Client: The target is a zeta toxin domain-containing protein from Pseudomonadota.

Target sequence: MPQKILILAGPNGAGKTTFARAFLPAEAQCPHFINADLIATGLSPFNPDAAAVKAGRLMLEEITAAVRHATSFALETTLSSRSYLRQIPMWQALGYHISLYFIRLPHPDYSVLRVAERVKQGGHNIPEATIRRRFAAGLANLDAYCAAVNHWAVYENTADRPALLAWGENRARHEDIAQAQNADLRASPTAMQRAALAARRIALQTDTAIIQTRDGQPVRIDAAALRQKPCHDMA

Starting minibinder: ELEITGDIENYPELEDSLAVEAKVGDLRFIAAESDDGLLMYRIIDDDVIELSDEELDKYAEYVEELAEKAEEVFAKN

This is the structural model for those sequences.
């Protein structure tokens, strides 16, 4: 089987890490997950900006090493940089099958609010201006990345259930993802639903909130409100 | 104390990366955007050299200031 690269993408707070935890070990069988934020957590707390720079370098070194050893891996990104876009054809020439899973948010306000909840849950803060810039840049780059990779899917996760907005395979857009040739692509809707349930569970456990859309606007649904609703996902 | 000396939308050694140059005394730095973060370099005799882990710790206050100022520059697109 050819080695693979999974690009797990979307704005800050979109749910990329929650999706990765639900998808990579079980469905995609790709447990090598390279995430700069996770690397930074293991570095010095006294100089967070220096730790972030070291983590970014280590992430790039890990990617380079994985490619050198022809091993499968996944990475997390906002797509705000075009640097991976230049690498994709080189990775494909080495035999990698490359998939993109993008989690979209309707407006950058969702990203700002979700990052705020993540900070309450123990995550690191990201300045609002950075969140908004990366939101816009990632969306601007999305079409180019979709054109470059072998397979892609775009989700939106702002309602009670995630919505698949579009997907593509072999430079063609298709409608029924259950008929996708790629097995990871076919499995991604179920994994996205599990990720959404995990996010709800985390909000309950940490006494925080989830952010959903109502009448086109972001709404914070706190743990008390979540406890009042019937939970058909708790089987 | 750290002074932005220019913004560089594309820096050839960094291939399509947004970048900003700064100085403090005789020290010259570059911060460049990469994959949702920053890479940081020194300029020595016109060579661009990535900051080592030791240098990142040694210059930690300048790294912090440069990160903040670089983001302000990048936010202008």
């Amino acid at each position: 089987m050819p080695q693979k690269i999974l690009i797990l993408a979307g704005p800050n707070g979109a749910g990329k890490t929650t999706f990765a935890r639900a998808f990579l070990p079980a469905e995609a069988q790709c447990p090598h997950f390279i995430n700069a934020d996770l690397i930074a957590t293991g570095l010095s707390p006294f100089n967070p900006d220096a730790a972030a720079v070291k983590a970014g370098r280590l992430m790039l070194e890990e990617i380079t090493a994985a490619v050198r050893h022809a091993t499968s891996f996944a990475l997390e990104t906002t797509l705000s940089s075009r640097s991976y876009l230049r690498q994709i054809p080189m990775w494909q020439a080495l035999g990698y099958h490359i998939s993109l899973y993008f989690i979209r948010l309707p407006h950058p306000d969702y990203s700002v609010l979700r990052v705020a909840e993540r900070v309450k849950q123990g995550g690191h803060n990201i300045p609002e201006a950075t969140i908004r810039r990366r939101f816009a840049a990632g969306l601007a780059n999305l079409d180019a990345y979709c054109a470059a990779v072998n397979h892609w899917a775009v989700y939106e996760n702002t309602a009670d259930r995630p919505a698949l907005l579009a997907w593509g395979e072999n430079r063609a857009r298709h409608e029924d993802i259950a008929q996708a040739q790629n097995a990871d692509l076919r499995a991604s809707p179920t994994a996205m639903q599990r990720a959404a349930l995990a996010a709800r569970r985390i909000a309950l456990q940490t006494d925080t909130a989830i952010i959903q859309t109502r009448d086109g606007q972001p709404v914070r649904i706190d743990a008390a409100a979540l406890r009042q609703k019937p939970c058909h996902d708790m089987a | 104390e750290l002074e932005i000396t220019g913004d560089i939308e594309n820096y050839p050694e960094l291939e399509d990366s947004l970048a900003v140059e700064a100085k403090v005394g005789d020290l010259r730095f570059i911060a460049a955007e990469s994959d949702d973060g920053l890479l940081m370099y020194r300029i020595i005799d016109d060579d661009v050299i990535e900051l080592s882990d030791e240098e990142l710790d040694k210059y930690a206050e300048y790294v912090e200031e440069l990160a903040e100022k670089a983001e302000e520059v990048f936010a202008k697109n």

Consultant: All structures and binding effects here come from computed models of the complex, not from measurement.

Client: Round one makes two mutations in the binder, Asp36→Pro and Glu64→Gly. What happens?

Consultant: Predicted binding is improved, and this becomes the template. The binder's loop residue Asp36 hydrogen-bonds to the target's Thr78 and Arg134, whereas proline settles against a largely nonpolar patch of target Ala36, Gly56, Met59 and Leu60. In the binder's helix, glycine removes a negative charge beside the target's Asp49. Better packing and less repulsion could both contribute.

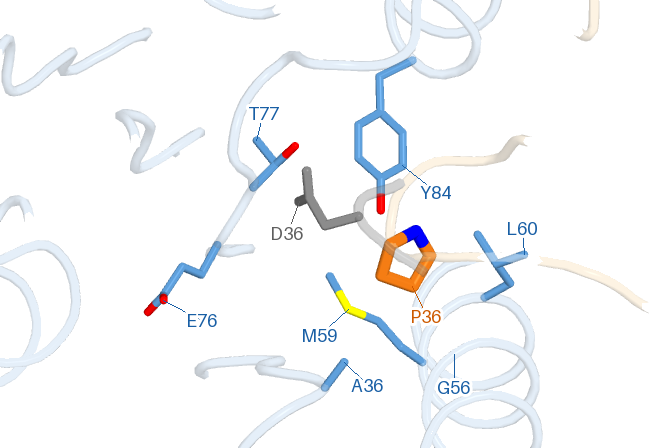
Asp36→Pro near target Ala36, Gly56, Met59 and Leu60, with the old side chain gray, the new one orange and target residues blue. Only one of the repeated predictions is pictured each time, with dashes for its possible hydrogen bonds; the text goes by what most predictions agree on, which may be fewer bonds.

Client: What about Ser34→Ala, Pro36→Tyr and Gly64→Glu?

Consultant: That variant scores below the template, with no reliable predicted pose. Tyrosine may be too large for the patch that proline occupies, and glutamate could restore the repulsion with target Asp49. Binder Ser34, which only grazes the target, also loses its hydroxyl. The three effects cannot be separated.

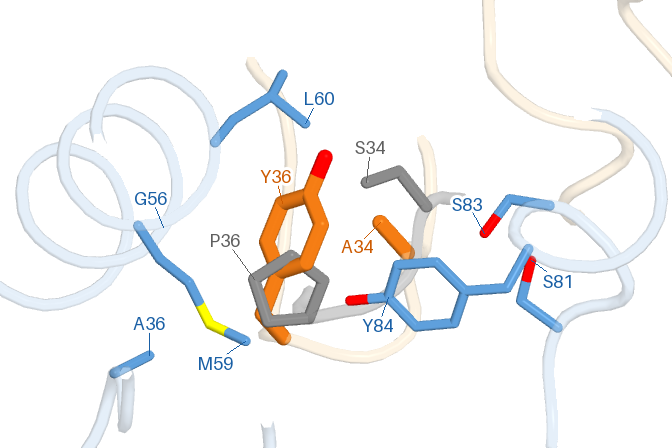
Pro36→Tyr and Ser34→Ala, with target Met59, Leu60, Ser81 and Ser83.

Client: Next come Glu33→Asn, Asp35→Arg and Glu50→Asp.

Consultant: Predicted binding is sharply reduced, and the model cannot place the binder with confidence. In the template, binder Glu33 forms a salt bridge with target Arg133, while binder Asp35 hydrogen-bonds to target Thr77 and the backbone of Ser81. Asparagine lacks the charge for that bridge, and arginine is a poor substitute for a small hydrogen-bond acceptor. Binder Glu50 has only slight contact with target Arg57, so I suspect the loop mutations more.

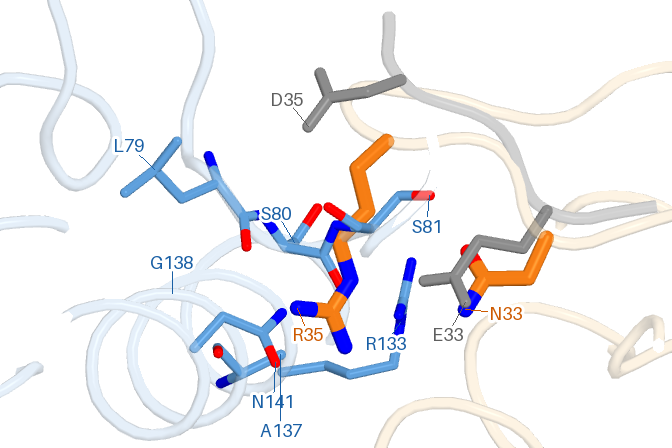
Asp35→Arg and Glu33→Asn laid onto the template's pose, with target Ser80, Ser81 and Arg133.

Client: How do Glu33→Asp and Leu56→Arg fare?

Consultant: They are predicted to impair binding severely, leaving no dependable pose. Binder Leu56, in the helix, rests against the target's Val53 and Lys54, with Arg57 nearby, so arginine would bring positive charge to an already positive surface. The shorter aspartate may also struggle to reach target Arg133.

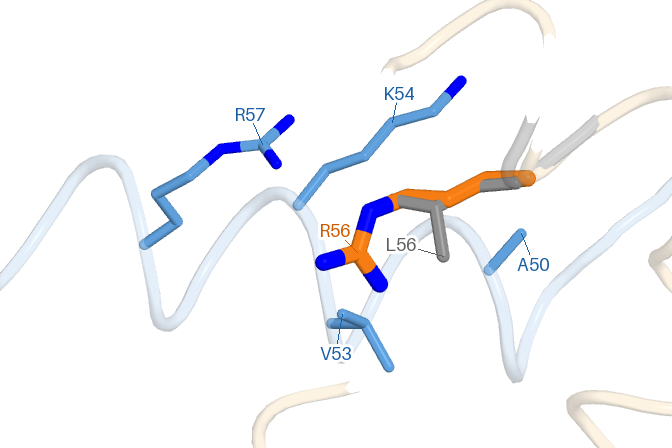
Leu56→Arg laid onto the template's pose, with target Val53, Lys54 and Arg57.

Client: And Ser17→Val alone?

Consultant: Predicted binding is essentially unchanged, so the template stays. The binder's Ser17 lies in a loop with no consistent target contact, and valine merely brushes the target's Ser81 and Arg86, apparently too lightly to matter.

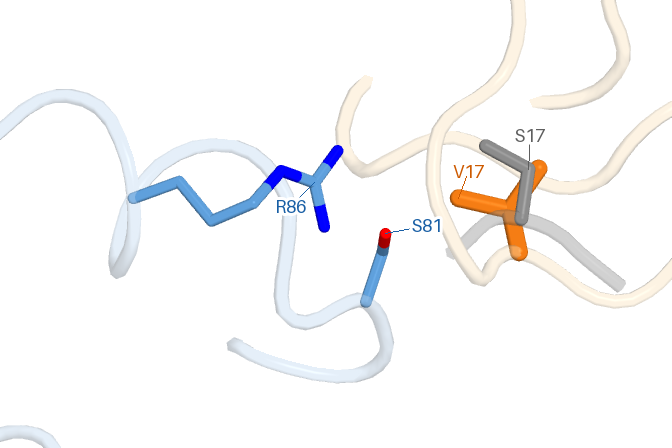
Ser17→Val, with target Ser81 and Arg86.

Client: Round six pairs Glu13→Pro with Asp53→Leu.

Consultant: The pair scores above the template, and both mutations are carried forward. Binder Asp53, in the helix, has a salt bridge with target Arg57. Leucine gives that up but lies against the target's Lys54, Arg57, Leu58 and Glu61. Long charged side chains have hydrocarbon stems, which together with target Leu58 can offer leucine a good surface. Binder Leu56 also moves from target Val53 to Arg57. The new proline only skims target Arg86, though it might help by stiffening its loop.

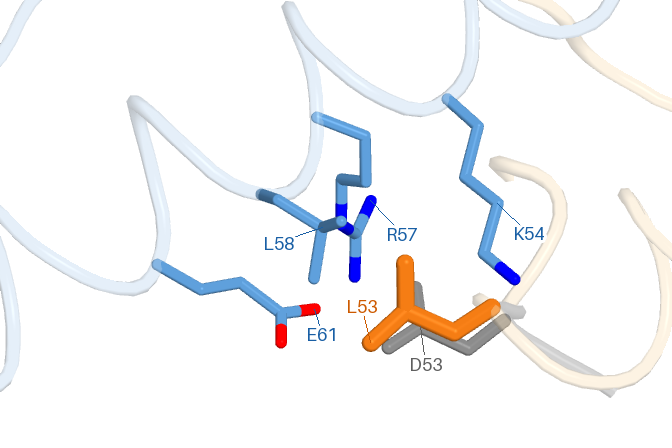
Asp53→Leu, with the old binder laid onto the new pose, beside target Lys54, Arg57, Leu58 and Glu61.

Client: What does Leu39→Ala do?

Consultant: It reduces predicted binding. The binder's Leu39, on a strand, makes light contact with target Leu60, and alanine has no lasting contact at all. Binder Asp35 also loses its hydrogen bonds to target Thr78, while gaining packing on Tyr84. The leucine may therefore help position the neighbouring loop.

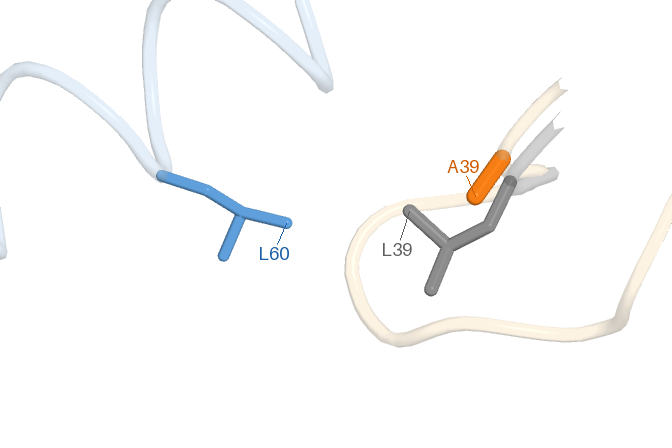
Leu39→Ala, with target Leu60.

Client: Now Ser17→Val, Glu68→Lys and Phe74→Trp together.

Consultant: These are predicted to improve binding, and all three enter the template. Binder Glu68 sits near the target's Asp49, so lysine removes a pairing of like charges, although it hardly touches that aspartate. At binder position 74, tryptophan leans on target Arg133 as phenylalanine does, with a broader ring that suits arginine's flat, charged end. Valine makes no stable contact and was neutral alone, which points toward the two helix mutations without choosing between them.

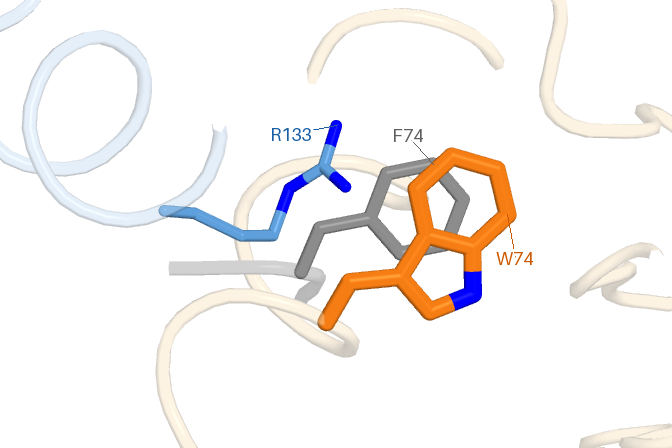
Phe74→Trp, with target Arg133.

Client: What follows from Asp35→Phe, Leu51→Gln and Asp57→Gly?

Consultant: Predicted binding falls steeply, and no convincing pose emerges. Phenylalanine cannot make binder Asp35's side-chain hydrogen bonds to target Thr77 and Thr78. Glycine removes binder Asp57's salt bridge with target Lys54 and may loosen the helix. Binder Leu51 bonds to target Arg57 through its backbone, which glutamine could in principle still do.

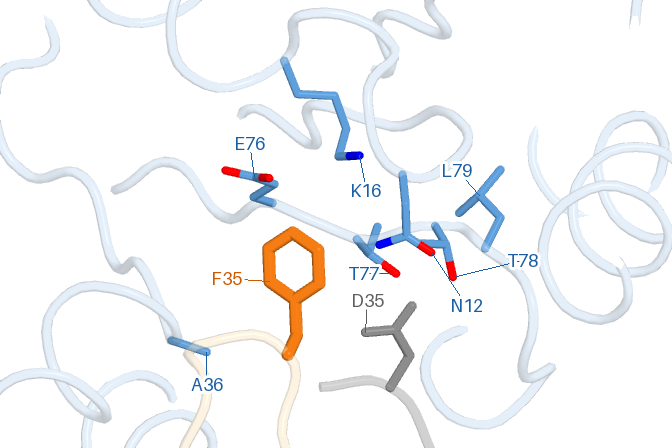
Asp35→Phe laid onto the template's pose, with target Glu76, Thr77, Thr78 and Leu79.

Client: Round ten brings Ala60→Glu and Glu61→Val.

Consultant: The variant scores about level with the template and is not kept. Binder position 60 hydrogen-bonds to target Asn47 through its backbone with either residue, and glutamate adds some packing there. Binder position 61 only grazes the same asparagine before and after. This part of the helix seems fairly tolerant.

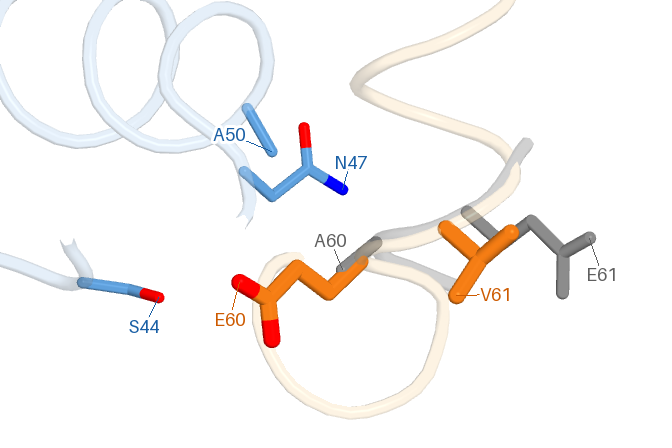
Ala60→Glu and Glu61→Val, with target Ser44, Asn47 and Ala50.

Client: How about Leu38→Pro?

Consultant: Predicted binding is improved, giving a new template. Both leucine and proline make only glancing contact with target Val53, so direct packing does not explain it. Nearby, binder Asp35 trades hydrogen bonds with target Thr78 and Tyr84 for ones with Ser83 and the backbone of Ser81. Proline restricts backbone motion, and I infer that it holds this binder loop in a shape that suits the target's serines.

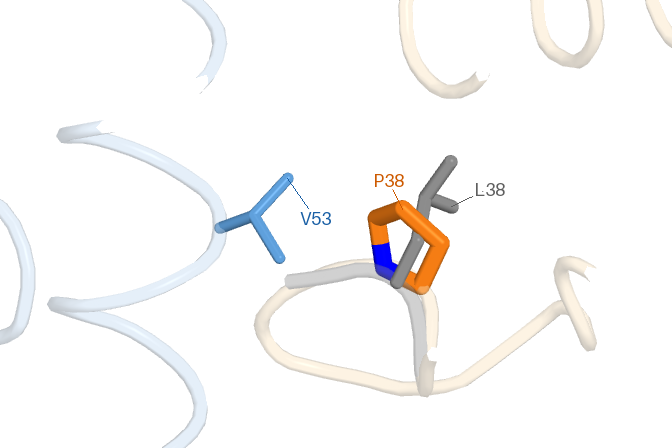
Leu38→Pro, with target Val53.

Client: And Leu56→Lys by itself?

Consultant: It scores far below the template, and the pose becomes uncertain. Binder Leu56 now lies against target Arg57, with Lys54 close by. Lysine probably meets repulsion there while offering a poorer nonpolar surface. This single mutation also strengthens the suspicion against arginine in round four.

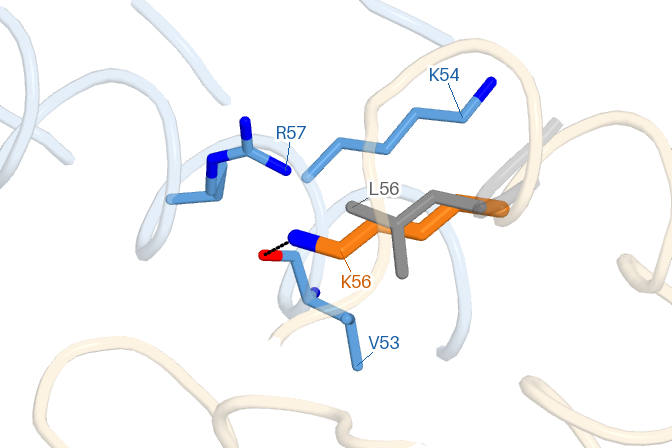
Leu56→Lys, with target Val53, Lys54 and Arg57.

Client: Next are Ala67→Trp and Ala75→Trp.

Consultant: Predicted binding is greatly reduced. At binder position 67, tryptophan turns a faint contact with target Val53 into packing on Ala52 and Val53. At position 75, it keeps alanine's contact with target Arg133 but loses Ala129. Meanwhile, binder Ser34 and Asp35 lose hydrogen bonds to target Ser83, Ser80 and Ser81. Bulk on the helix may push the loop out of alignment.

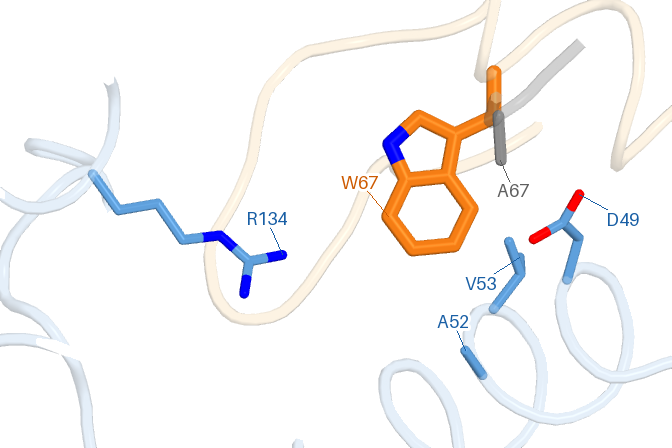
Ala67→Trp, with target Asp49, Ala52, Val53 and Arg134.

Client: What is the effect of Ala75→Pro?

Consultant: Proline is predicted to impair binding. Binder Ala75 fits against target Ala129 and Arg133, whereas proline only brushes Arg133. The pose shifts, and the hydrogen bonds from binder Ser34 to target Ser83 and from binder Asp35 to the Ser80 side chain disappear. Proline lacks the backbone hydrogen that a helix uses, so it may distort this end.

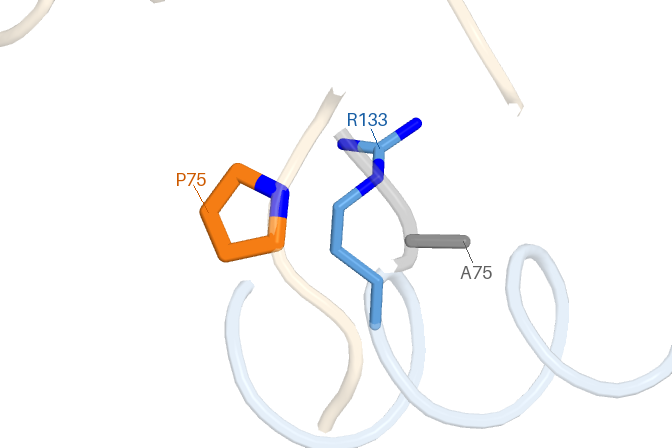
Ala75→Pro, with the old binder laid onto the new pose, beside target Arg133.

Client: Round fifteen combines Leu14→Phe and Leu39→Phe.

Consultant: The combination scores below the template. Binder position 14 loses its slight contact with target Arg86. Phenylalanine at binder position 39 packs more fully on target Leu60, but binder Asp35 slips from target Ser80 and Ser81 toward Thr77 and Thr78. With alanine also reducing predicted binding, leucine may be the size that best supports the loop, though position 14 could share the blame.

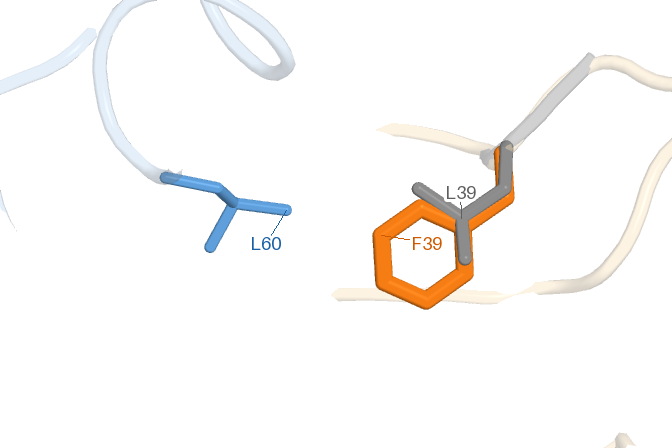
Leu39→Phe, with target Leu60.

Client: What about Leu56→Tyr, Ala60→Ser and Val63→Ile?

Consultant: Predicted binding is reduced. Tyrosine extends leucine's contact with target Arg57 to Val53 and Lys54. Serine keeps the backbone bond to target Asn47, and isoleucine rests on target Val53 as valine does. Yet binder Ser34 and Asp35 again lose hydrogen bonds to target Ser83 and Ser80. Extra helix contact apparently fails to make up for a disturbed loop.

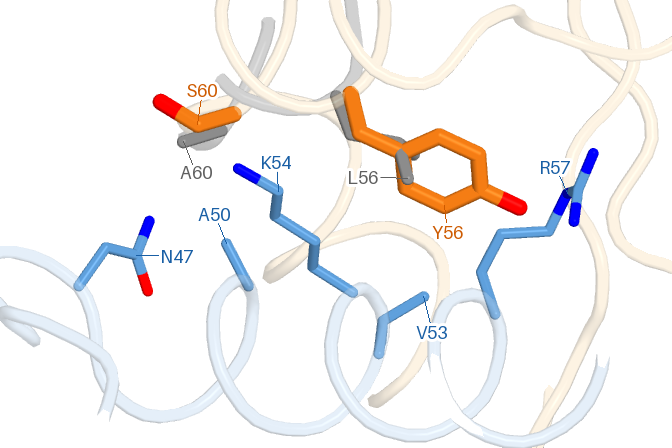
Leu56→Tyr and Ala60→Ser, with target Asn47, Val53, Lys54 and Arg57.

Client: Then Asp35→Trp, Glu50→Tyr and Gly64→Leu?

Consultant: They are predicted to impair binding heavily, with no trustworthy pose. Tryptophan is unlikely to reproduce binder Asp35's hydrogen bonds to target Thr77, Ser80 and Ser81. Tyrosine cannot keep the salt bridge that binder Glu50 now has with target Arg57. Leucine adds bulk where glycine sits just off target Asn47, Asp49 and Ala50. Any of these could be costly.

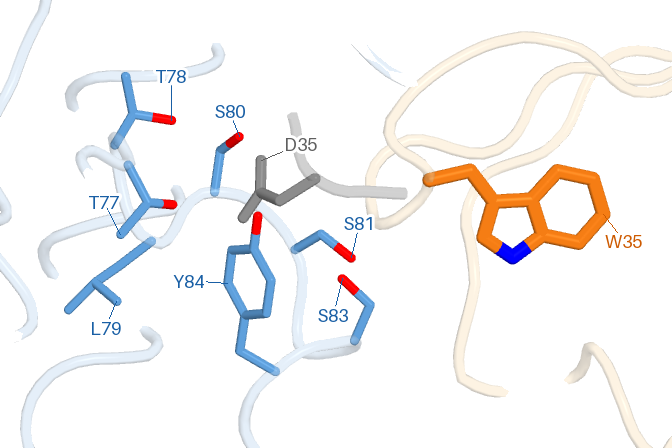
Asp35→Trp laid onto the template's pose, with target Thr77, Ser80, Ser81, Ser83 and Tyr84.

Client: How does Leu14→Phe do with Asp57→Asn?

Consultant: That pair scores far below the template. Binder position 14 skims target Arg86 with either residue. Asparagine turns binder Asp57's salt bridge with target Lys54 into a plain hydrogen bond, and the binder's loop loses bonds to target Ser80 and Ser83. The missing charge is a plausible cause, but Leu14→Phe also appears in round fifteen and cannot be cleared.

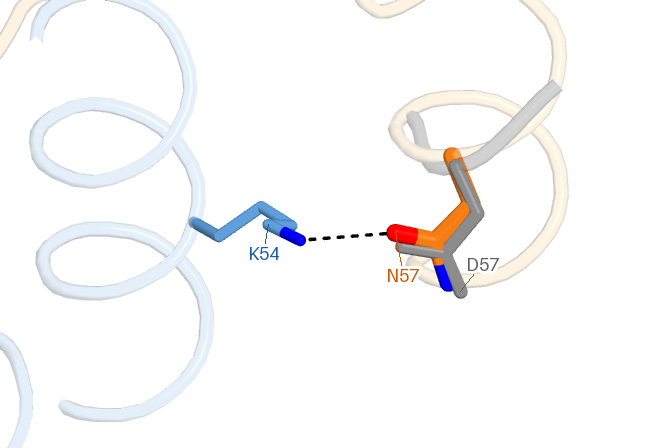
Asp57→Asn, with target Lys54.

Client: Which design is best overall?

Consultant: The template from round eleven, which scores far above the start and has a confidently predicted interface. It carries Glu13→Pro, Ser17→Val, Asp36→Pro, Leu38→Pro, Asp53→Leu, Glu64→Gly, Glu68→Lys and Phe74→Trp.

Its sequence is: ELEITGDIENYPPLEDVLAVEAKVGDLRFIAAESDPGPLMYRIIDDDVIELSLEELDKYAEYVGELAKKAEEVWAKN

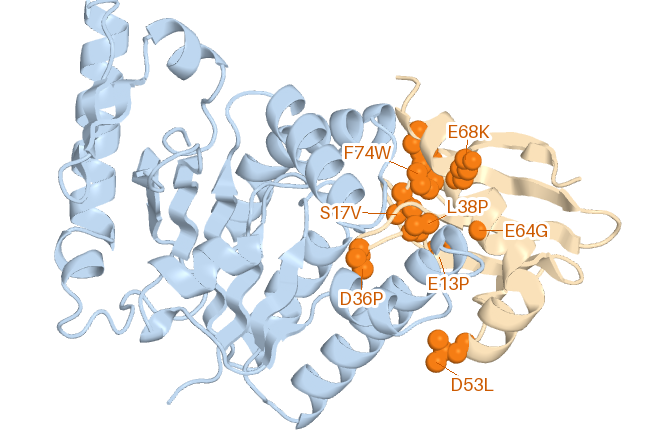
The whole final complex, with the target pale blue, the binder pale orange and side chains that differ from the start as orange spheres.

Client: So what does this target want from a binder?

Consultant: The predictions favor a precisely placed loop. Binder Ser34 and Asp35 supply small polar groups for target Thr77, Ser80, Ser81 and Ser83, while binder Pro36 covers the nonpolar patch around target Met59 and Leu60. Binder Pro38 and Leu39 appear to support that arrangement.

Around the target's Lys54, Arg57 and Leu58, they favor leucines at binder positions 53 and 56, flanked by acidic Glu50 and Asp57. Near target Arg133, the best design uses binder Glu71 for a salt bridge, Trp74 for aromatic packing and a small Ala75.

They argue against positive charge at binder position 56 and proline at 75. With less certainty, since those mutations come in groups, they also disfavor acids facing target Asp49, loss of charge at binder position 57, and large side chains at 35 or 36. Added bulk elsewhere also calls for caution, because variants that gain packing but lose the loop's hydrogen bonds to the target's serines repeatedly show reduced predicted binding.